Side-chain requirements of a nanobody designed against a Psychrobacter sulfur carrier

The target was the sulfur carrier subunit of molybdopterin synthase from Psychrobacter. Its site comprised a largely hydrophobic surface of strands and loops, extending toward the C-terminal tail.

Target sequence: MSITDATMDINILYFAGLADEAKCHEEKVTVRQSLSLTGLYEHLSQKHRFSRPQSQLRVAVNDYFVKWNEAIYDGDNVVFILPVAGG

Starting nanobody (VHH) sequence: QVQLQESGGGLVQAGGSLRLSCAASGSVSYIELADWDRQAPGKQRELVATILDTGRAFYADSVKGRFTISRDNAKNTVYLQMNSLKPEDTAVYYCNARIWTRYGELGDYWGQGTQVTVSS

The predicted pose of the binder on its target:
Amino acid sequence: MSITDATMDINILYFAGLADEAKCHEEKVTVRQSLSLTGLYEHLSQKHRFSRPQSQLRVAVNDYFVKWNEAIYDGDNVVFILPVAGG
Amino acid sequence: QVQLQESGGGLVQAGGSLRLSCAASGSVSYIELADWDRQAPGKQRELVATILDTGRAFYADSVKGRFTISRDNAKNTVYLQMNSLKPEDTAVYYCNARIWTRYGELGDYWGQGTQVTVSS
């Protein structure tokens, strides 16, 4: 891995319907450091075949809601939440 | 039928504290997720805090370190402790919850709102 792709480890927490679809409550993933939150969700959605589009979800990083364009870093805890007013 | 009822709003001086309550009544088995939102006059509705079934909580940056969401599952009640209140916190606060009924149905429910006014 000498010159091309730096990676980071992200801790994913799953709740409610997403935990059911992922068949787990938590998962550590290794991804490229340039991967966005949007890209992260797309990757996980393809892996687990999530039924929810990103547009219905809020994302939190380390206990705070963030915009989907927020940068994430090695060791971050990321949670995807379907809010009650998600319509 | 399930209903949410907010209480605890009122008038408070800047720097003060209030505790909001949101009681779920009726055929409630379990609150899967609950939110507190707020809407100030002329502004868009803003998500303030969310609490999950595990008790894990998440907050808007604007209330960081000042507000705490909590829940009492035995009473089917969600709380928002608001400390170090600022005039900018003046808004109608709404409780929203996703609830499993005792009949096995999952539904979304919304409170009517409670006014919080913070005077300078």

All structures and effects on binding were computed, not measured. Residues were numbered sequentially along each chain, without an antibody numbering scheme.

Initially, the nanobody's CDR2 lay against the target's Phe15 and its stretch from Asp63 to Phe65, while CDR3 met target Leu82 to Val84. Each variant was made from the working design, the highest-ranked sequence up to that point, and every mutation was in the nanobody.

The first variant put isoleucine in place of Glu32 in CDR1 and tryptophan in place of Asp53 in CDR2, residues that grazed target Ala16 and Phe15, respectively. It ranked far lower. No reliable complex was modelled, and such faint original contacts did not explain the loss.

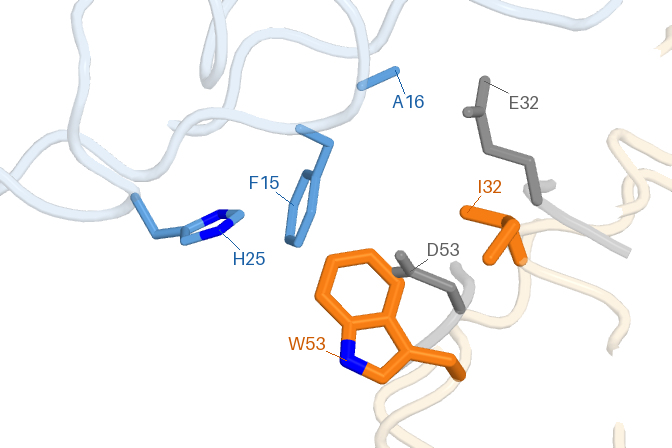
Trp53 and Ile32 near target Phe15, Ala16 and His25, with old side chains in gray, new ones in orange and target residues in blue. Only one of the repeated predictions is pictured each time, with dashes for its possible hydrogen bonds; the description keeps to bonds found in a majority of the models.

Lysine in place of Ala57 in CDR2, which brushed target Asp63, was paired with tyrosine in place of Asn96 in CDR3, which rested on target Val84. Predicted affinity decreased sharply. The binding geometry was uncertain, although either larger side chain might have crowded the interface.

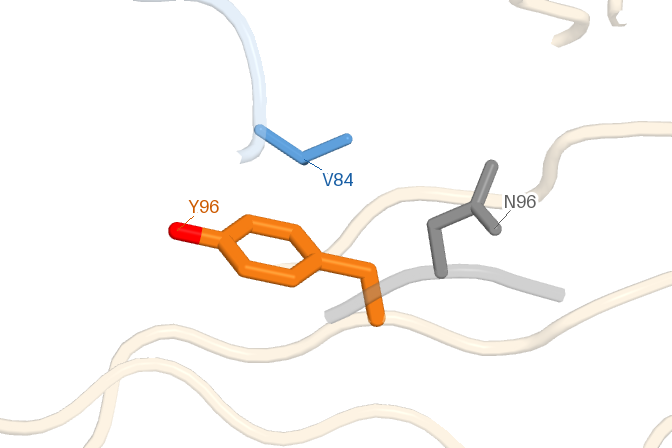
Tyrosine in place of Asn96, beside target Val84.

Within CDR2, threonine in place of Phe58 accompanied phenylalanine in place of Tyr59. Phe58 had covered target Ala60, Asp63, Phe65, Val79 and Ile81; Tyr59 had leaned on target Tyr64 and formed backbone hydrogen bonds with Asp63 and Phe65. The variant ranked lower. Phe59 preserved the tyrosine's interactions, whereas Thr58 exchanged target Val79 for Tyr64, and nanobody Thr50 left target Phe65. A small polar residue probably covered this hydrophobic patch less well.

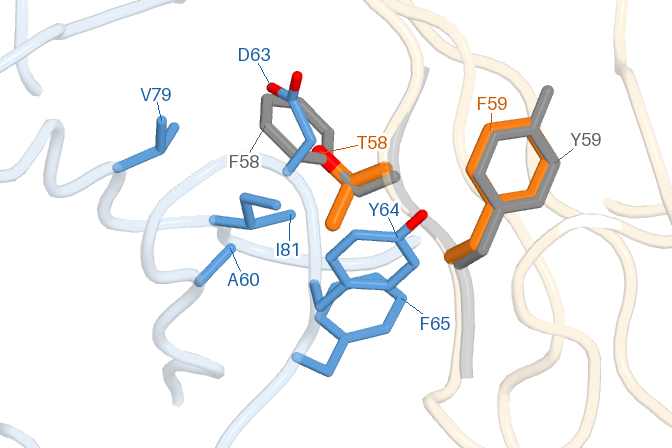
Thr58 and Phe59 with target Ala60, Asp63, Tyr64, Phe65, Val79 and Ile81.

Isoleucine was then placed at both Glu32, at the edge of target Ala16, and Arg98 in CDR3, which hydrogen-bonded to the backbone of target Leu82 and Pro83 and touched Leu82 and Val84. This was expected to be a much weaker binder. It had no dependable pose, perhaps partly because an isoleucine side chain cannot donate hydrogen bonds.

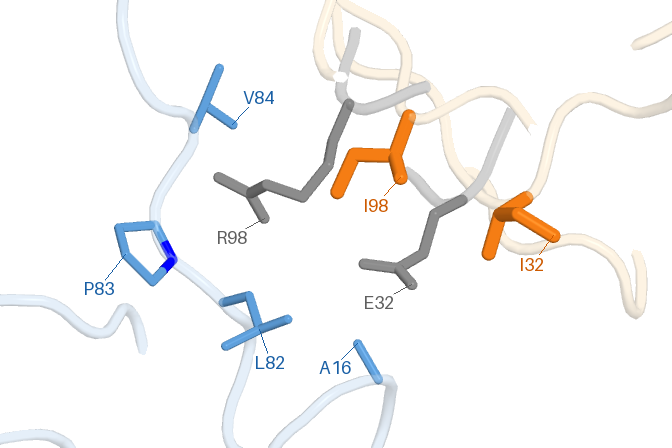
Ile98 and Ile32 with target Ala16, Leu82, Pro83 and Val84.

Asparagine in place of Ala57 and arginine in place of Ala97 in CDR3 altered residues in marginal contact with target Asp63 and Val84, respectively. The ranking fell steeply. With no trustworthy complex to inspect, the cause remained open.

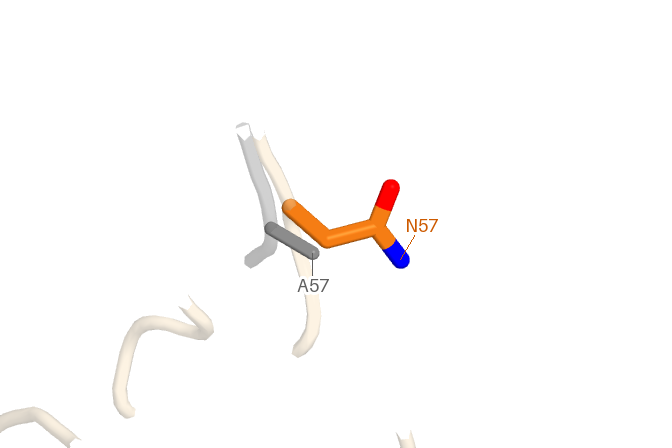
Asparagine in place of Ala57, with no target residue near enough to draw.

Arginine in place of Asp35 in CDR1, which skimmed target Val84, came with leucine in place of Phe58 on the hydrophobic patch. Predicted affinity decreased greatly. The pose was unresolved, but reversing a charge near a site containing target Arg58 could have introduced repulsion.

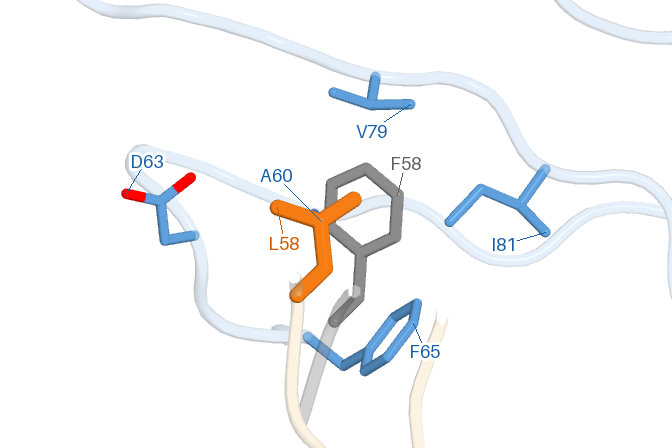
Leucine in place of Phe58, with target Ala60, Asp63, Phe65, Val79 and Ile81.

Another variant carried valine in place of Leu52, a CDR2 contact of target Phe15, and arginine in place of the patch-covering Phe58. It ranked far lower and could not be positioned with confidence. Burying a charge among nonpolar residues was a plausible cost.

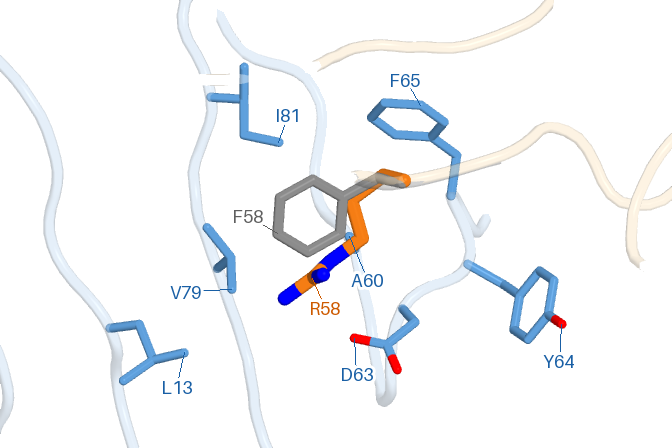
Arg58 overlaid on the earlier pose, near target Ala60, Asp63, Phe65 and Ile81.

Glutamine in place of Leu33 in CDR1, which lightly touched target Ile81, Leu82 and Val84, was combined with asparagine in place of Phe58 on the same patch. A much weaker binder was predicted. No convincing pose emerged; both mutations had traded hydrophobic surface for amides, which are costly to remove from water.

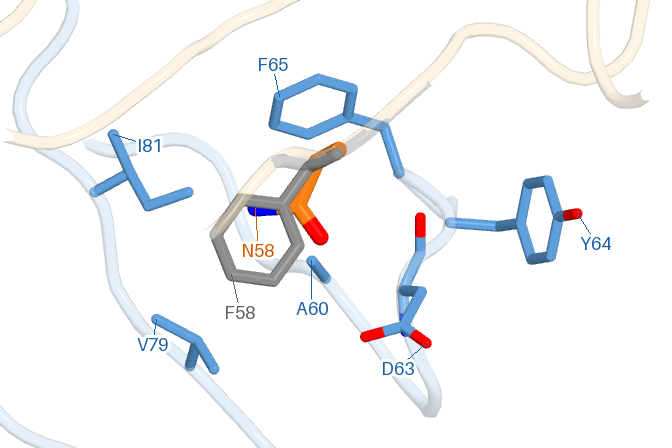
Asn58 overlaid on the earlier pose, near target Ala60, Phe65, Val79 and Ile81.

Methionine in place of Leu52 and glutamine in place of Arg98 changed the partners of target Phe15 and of the target backbone at Leu82 and Pro83. The variant ranked far lower, and its placement was uncertain. Glutamine, shorter than arginine and neutral, may have served that backbone poorly.

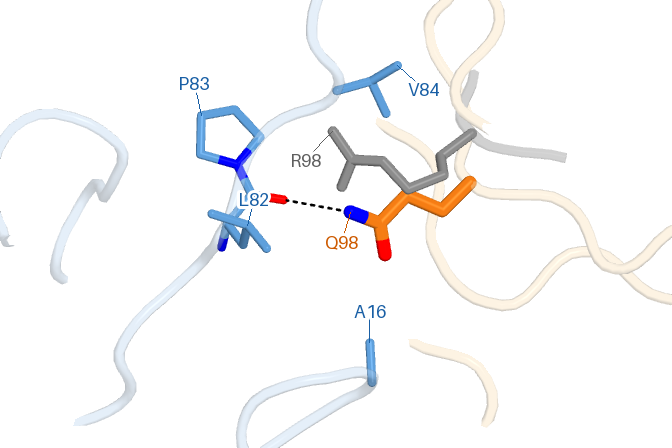
Glutamine in place of Arg98, with target Ala16, Leu82, Pro83 and Val84.

Glutamate in place of Asp53, which grazed target Phe15, was tested with alanine in place of Asp108 in CDR3, which lay against target Val84. Predicted affinity increased, and this variant replaced the starting sequence as the working design. Glu53 made no persistent contact, Ala108 scarcely reached Val84, and nanobody Arg98 no longer packed against that valine. The contacts did not explain the gain, though removing a carboxylate from beside a nonpolar residue may have helped.

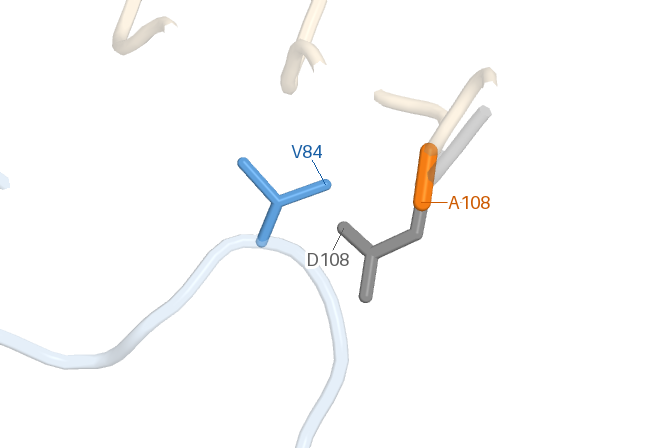
Alanine in place of Asp108, beside target Val84.

Serine in place of Glu32, by then resting on target Ala16, was joined by asparagine in place of Arg56 in CDR2, which formed a salt bridge with target Asp63. The result ranked far below the working design. Ser32 had no lasting contact, Asn56 lay against target Phe15 without the bridge, and nanobody Arg98 lost its hydrogen bond to target Leu82. Loss of the charge pair probably contributed.

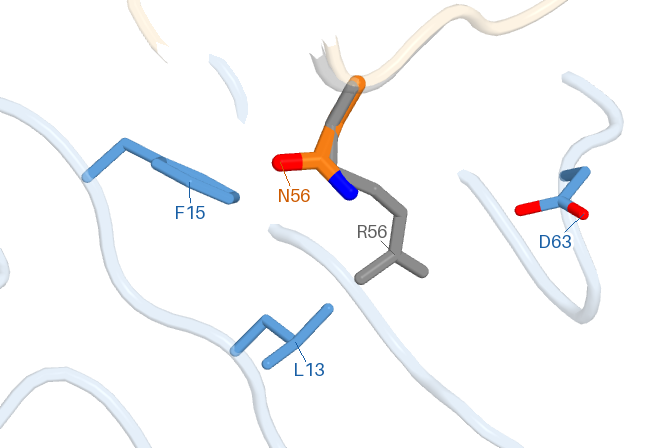
Asparagine in place of Arg56, with target Leu13, Phe15 and Asp63.

Leucine was next put in place of both Phe58, on the hydrophobic patch, and Asn96, against target Val84. This variant was expected to be a stronger binder and was carried forward. Leu58 retained the patch except for Val79, and Leu96 offered Val84 a nonpolar partner, plausibly a better match than an amide. Elsewhere, nanobody Leu52 reached target Ile81, Glu53 hydrogen-bonded to the backbone of target Ala16, and Arg56 touched target Leu13. Tolerance of Leu58 here suggested that Arg35 had been the liability in the earlier pairing.

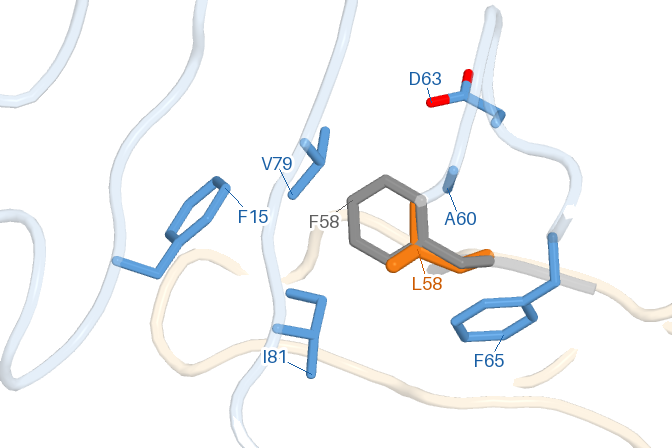
Leucine in place of Phe58, with target Phe15, Ala60, Asp63, Phe65, Val79 and Ile81.

Serine in place of Thr50, a CDR2 contact of target Phe65, accompanied lysine in place of Arg56, which touched target Leu13 and paired with Asp63. The variant ranked higher and became the working design. Ser50 still met Phe65, Lys56 kept the salt bridge while lying against target Phe15 instead of Leu13, and nanobody Leu33 gained contact with target Pro83. Smaller side chains with the same hydroxyl and charge may have fitted more easily, although neither mutation was tested alone.

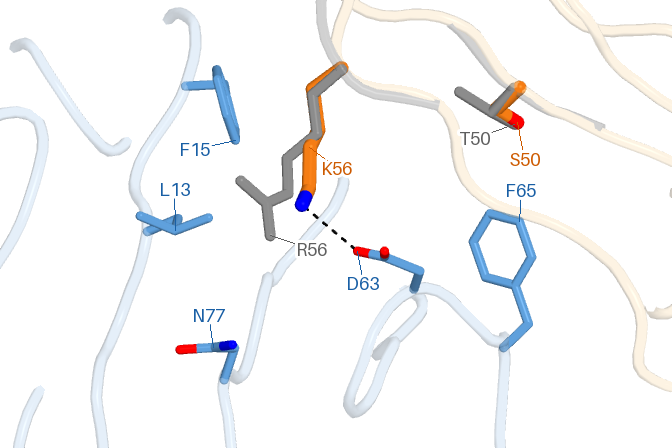
Lys56 and Ser50 with target Leu13, Phe15, Asp63 and Phe65.

Valine in place of Ala34 in CDR1 and asparagine in place of Gly107 in CDR3 changed residues with no consistent target contact. Predicted affinity was essentially unchanged, so the working design was retained. Neither new residue engaged the target. Nanobody Asp35 gained packing and a hydrogen bond to the backbone at target Val84, and Arg98 settled against target Leu82, without evident benefit.

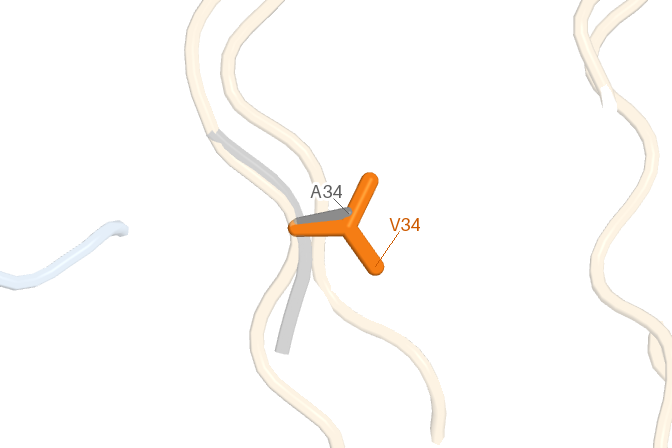
Valine in place of Ala34, with no target residue within drawing range.

Valine in place of Ala34 was also paired with phenylalanine in place of Tyr30, another CDR1 residue lacking a regular target partner. The variant ranked about level and was not adopted. Both positions stayed disengaged. Nanobody Asp35 traded a salt bridge with target Arg58 for a hydrogen bond to the backbone of Val84, and Leu52 left target Ile81, changes that may have balanced out.

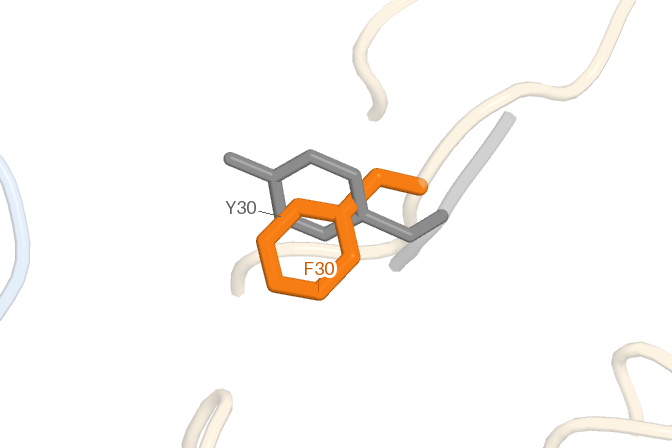
Phenylalanine in place of Tyr30, with no target residue close enough to show.

Glycine in place of Asp35 and asparagine in place of Lys56 replaced the salt-bridge partners of target Arg58 and Asp63; the lysine had also touched target Phe15. Predicted affinity dropped steeply. No pose was secure, consistent with a role for one or both charge pairs in orienting the nanobody.

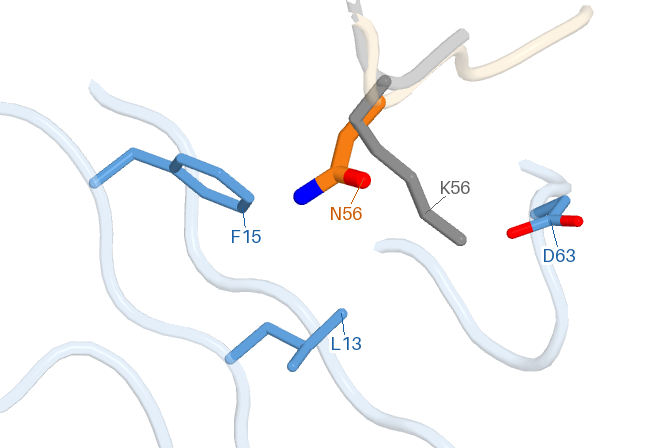
Asn56 overlaid on the earlier pose, with target Leu13, Phe15 and Asp63.

Methionine in place of Leu58, on the hydrophobic patch, came with aspartate in place of Tyr59, which ran alongside target Asp63 to Phe65. This was expected to be a far weaker binder. The complex was not reliably modelled, but aspartate would have removed the ring against target Tyr64 and might have repelled Asp63.

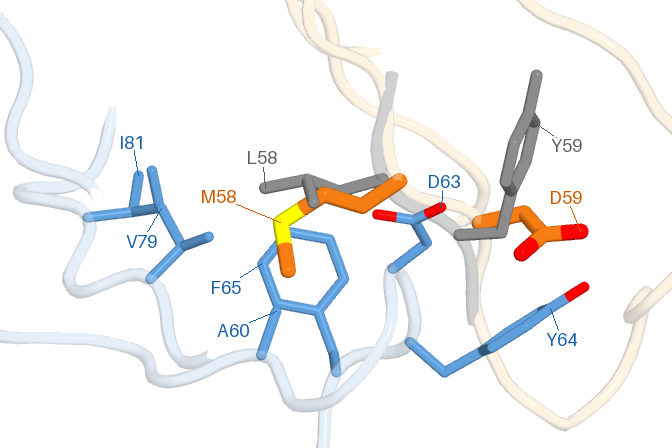
Met58 and Asp59 overlaid on the earlier pose, with target Ala60, Asp63, Tyr64, Phe65 and Ile81.

Glutamate in place of Leu33, which lay against target Pro83 and Val84, was combined with asparagine in place of Leu96, also against Val84. The variant ranked far lower. Asn96 maintained its contact, but Glu33 only skirted target Ile81 to Val84. Nanobody Asp35, Ser50 and Leu52 lost their respective interactions with target Arg58, Phe65 and Ile81. A charge beside this nonpolar stretch may have unsettled the wider interface, although the return to Asn96 could have shared the cost.

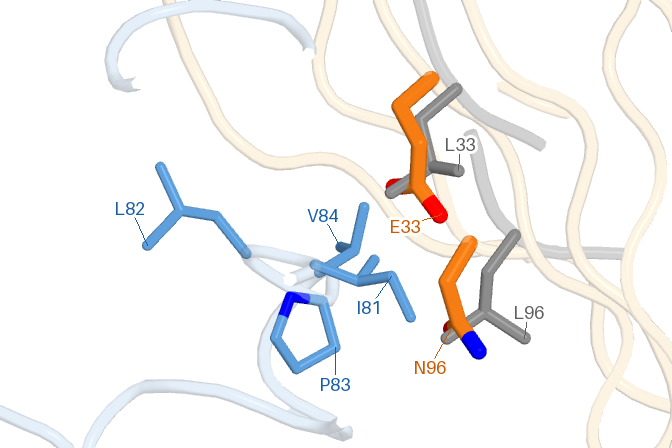
Glu33 and Asn96 with target Ile81, Leu82, Pro83 and Val84.

The best design overall carried Ser50, Glu53, Lys56, Leu58, Leu96 and Ala108. It ranked far higher than the starting nanobody, and its interface was predicted with confidence.

Final sequence: QVQLQESGGGLVQAGGSLRLSCAASGSVSYIELADWDRQAPGKQRELVASILETGKALYADSVKGRFTISRDNAKNTVYLQMNSLKPEDTAVYYCLARIWTRYGELGAYWGQGTQVTVSS

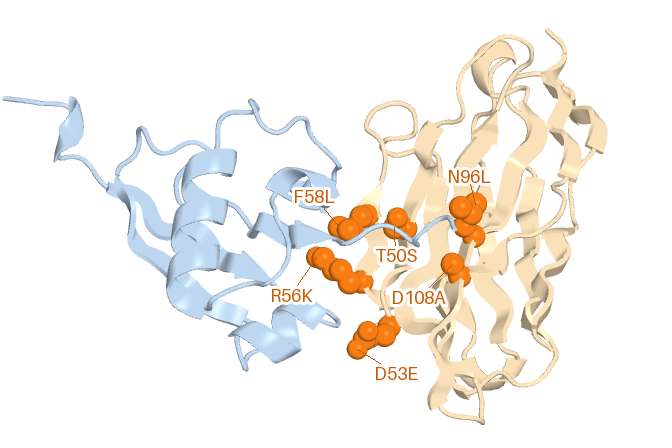
The final complex, with the target in pale blue, the nanobody in pale orange and side chains differing from the start as orange spheres.

Taken together, the predictions favored a hydrophobic center: nanobody Leu58 on target Ala60, Phe65 and Ile81, Leu52 on target Phe15 and Ile81, and Leu33 and Leu96 around target Val84, with a small neutral residue at nanobody position 108. They also favored an aromatic residue at position 59, lying against target Tyr64 while its backbone paired with Asp63 and Phe65. The preferred polar anchors were a positive charge at position 56 for target Asp63, aspartate at 35 for target Arg58, and arginine at 98 for the backbone of target Leu82 and Pro83. Variants ranked lower when they removed these anchors, put polar or charged residues at nanobody positions 33 or 58, or placed aspartate at 59. Because mutations always came in pairs, each of these preferences remained an inference.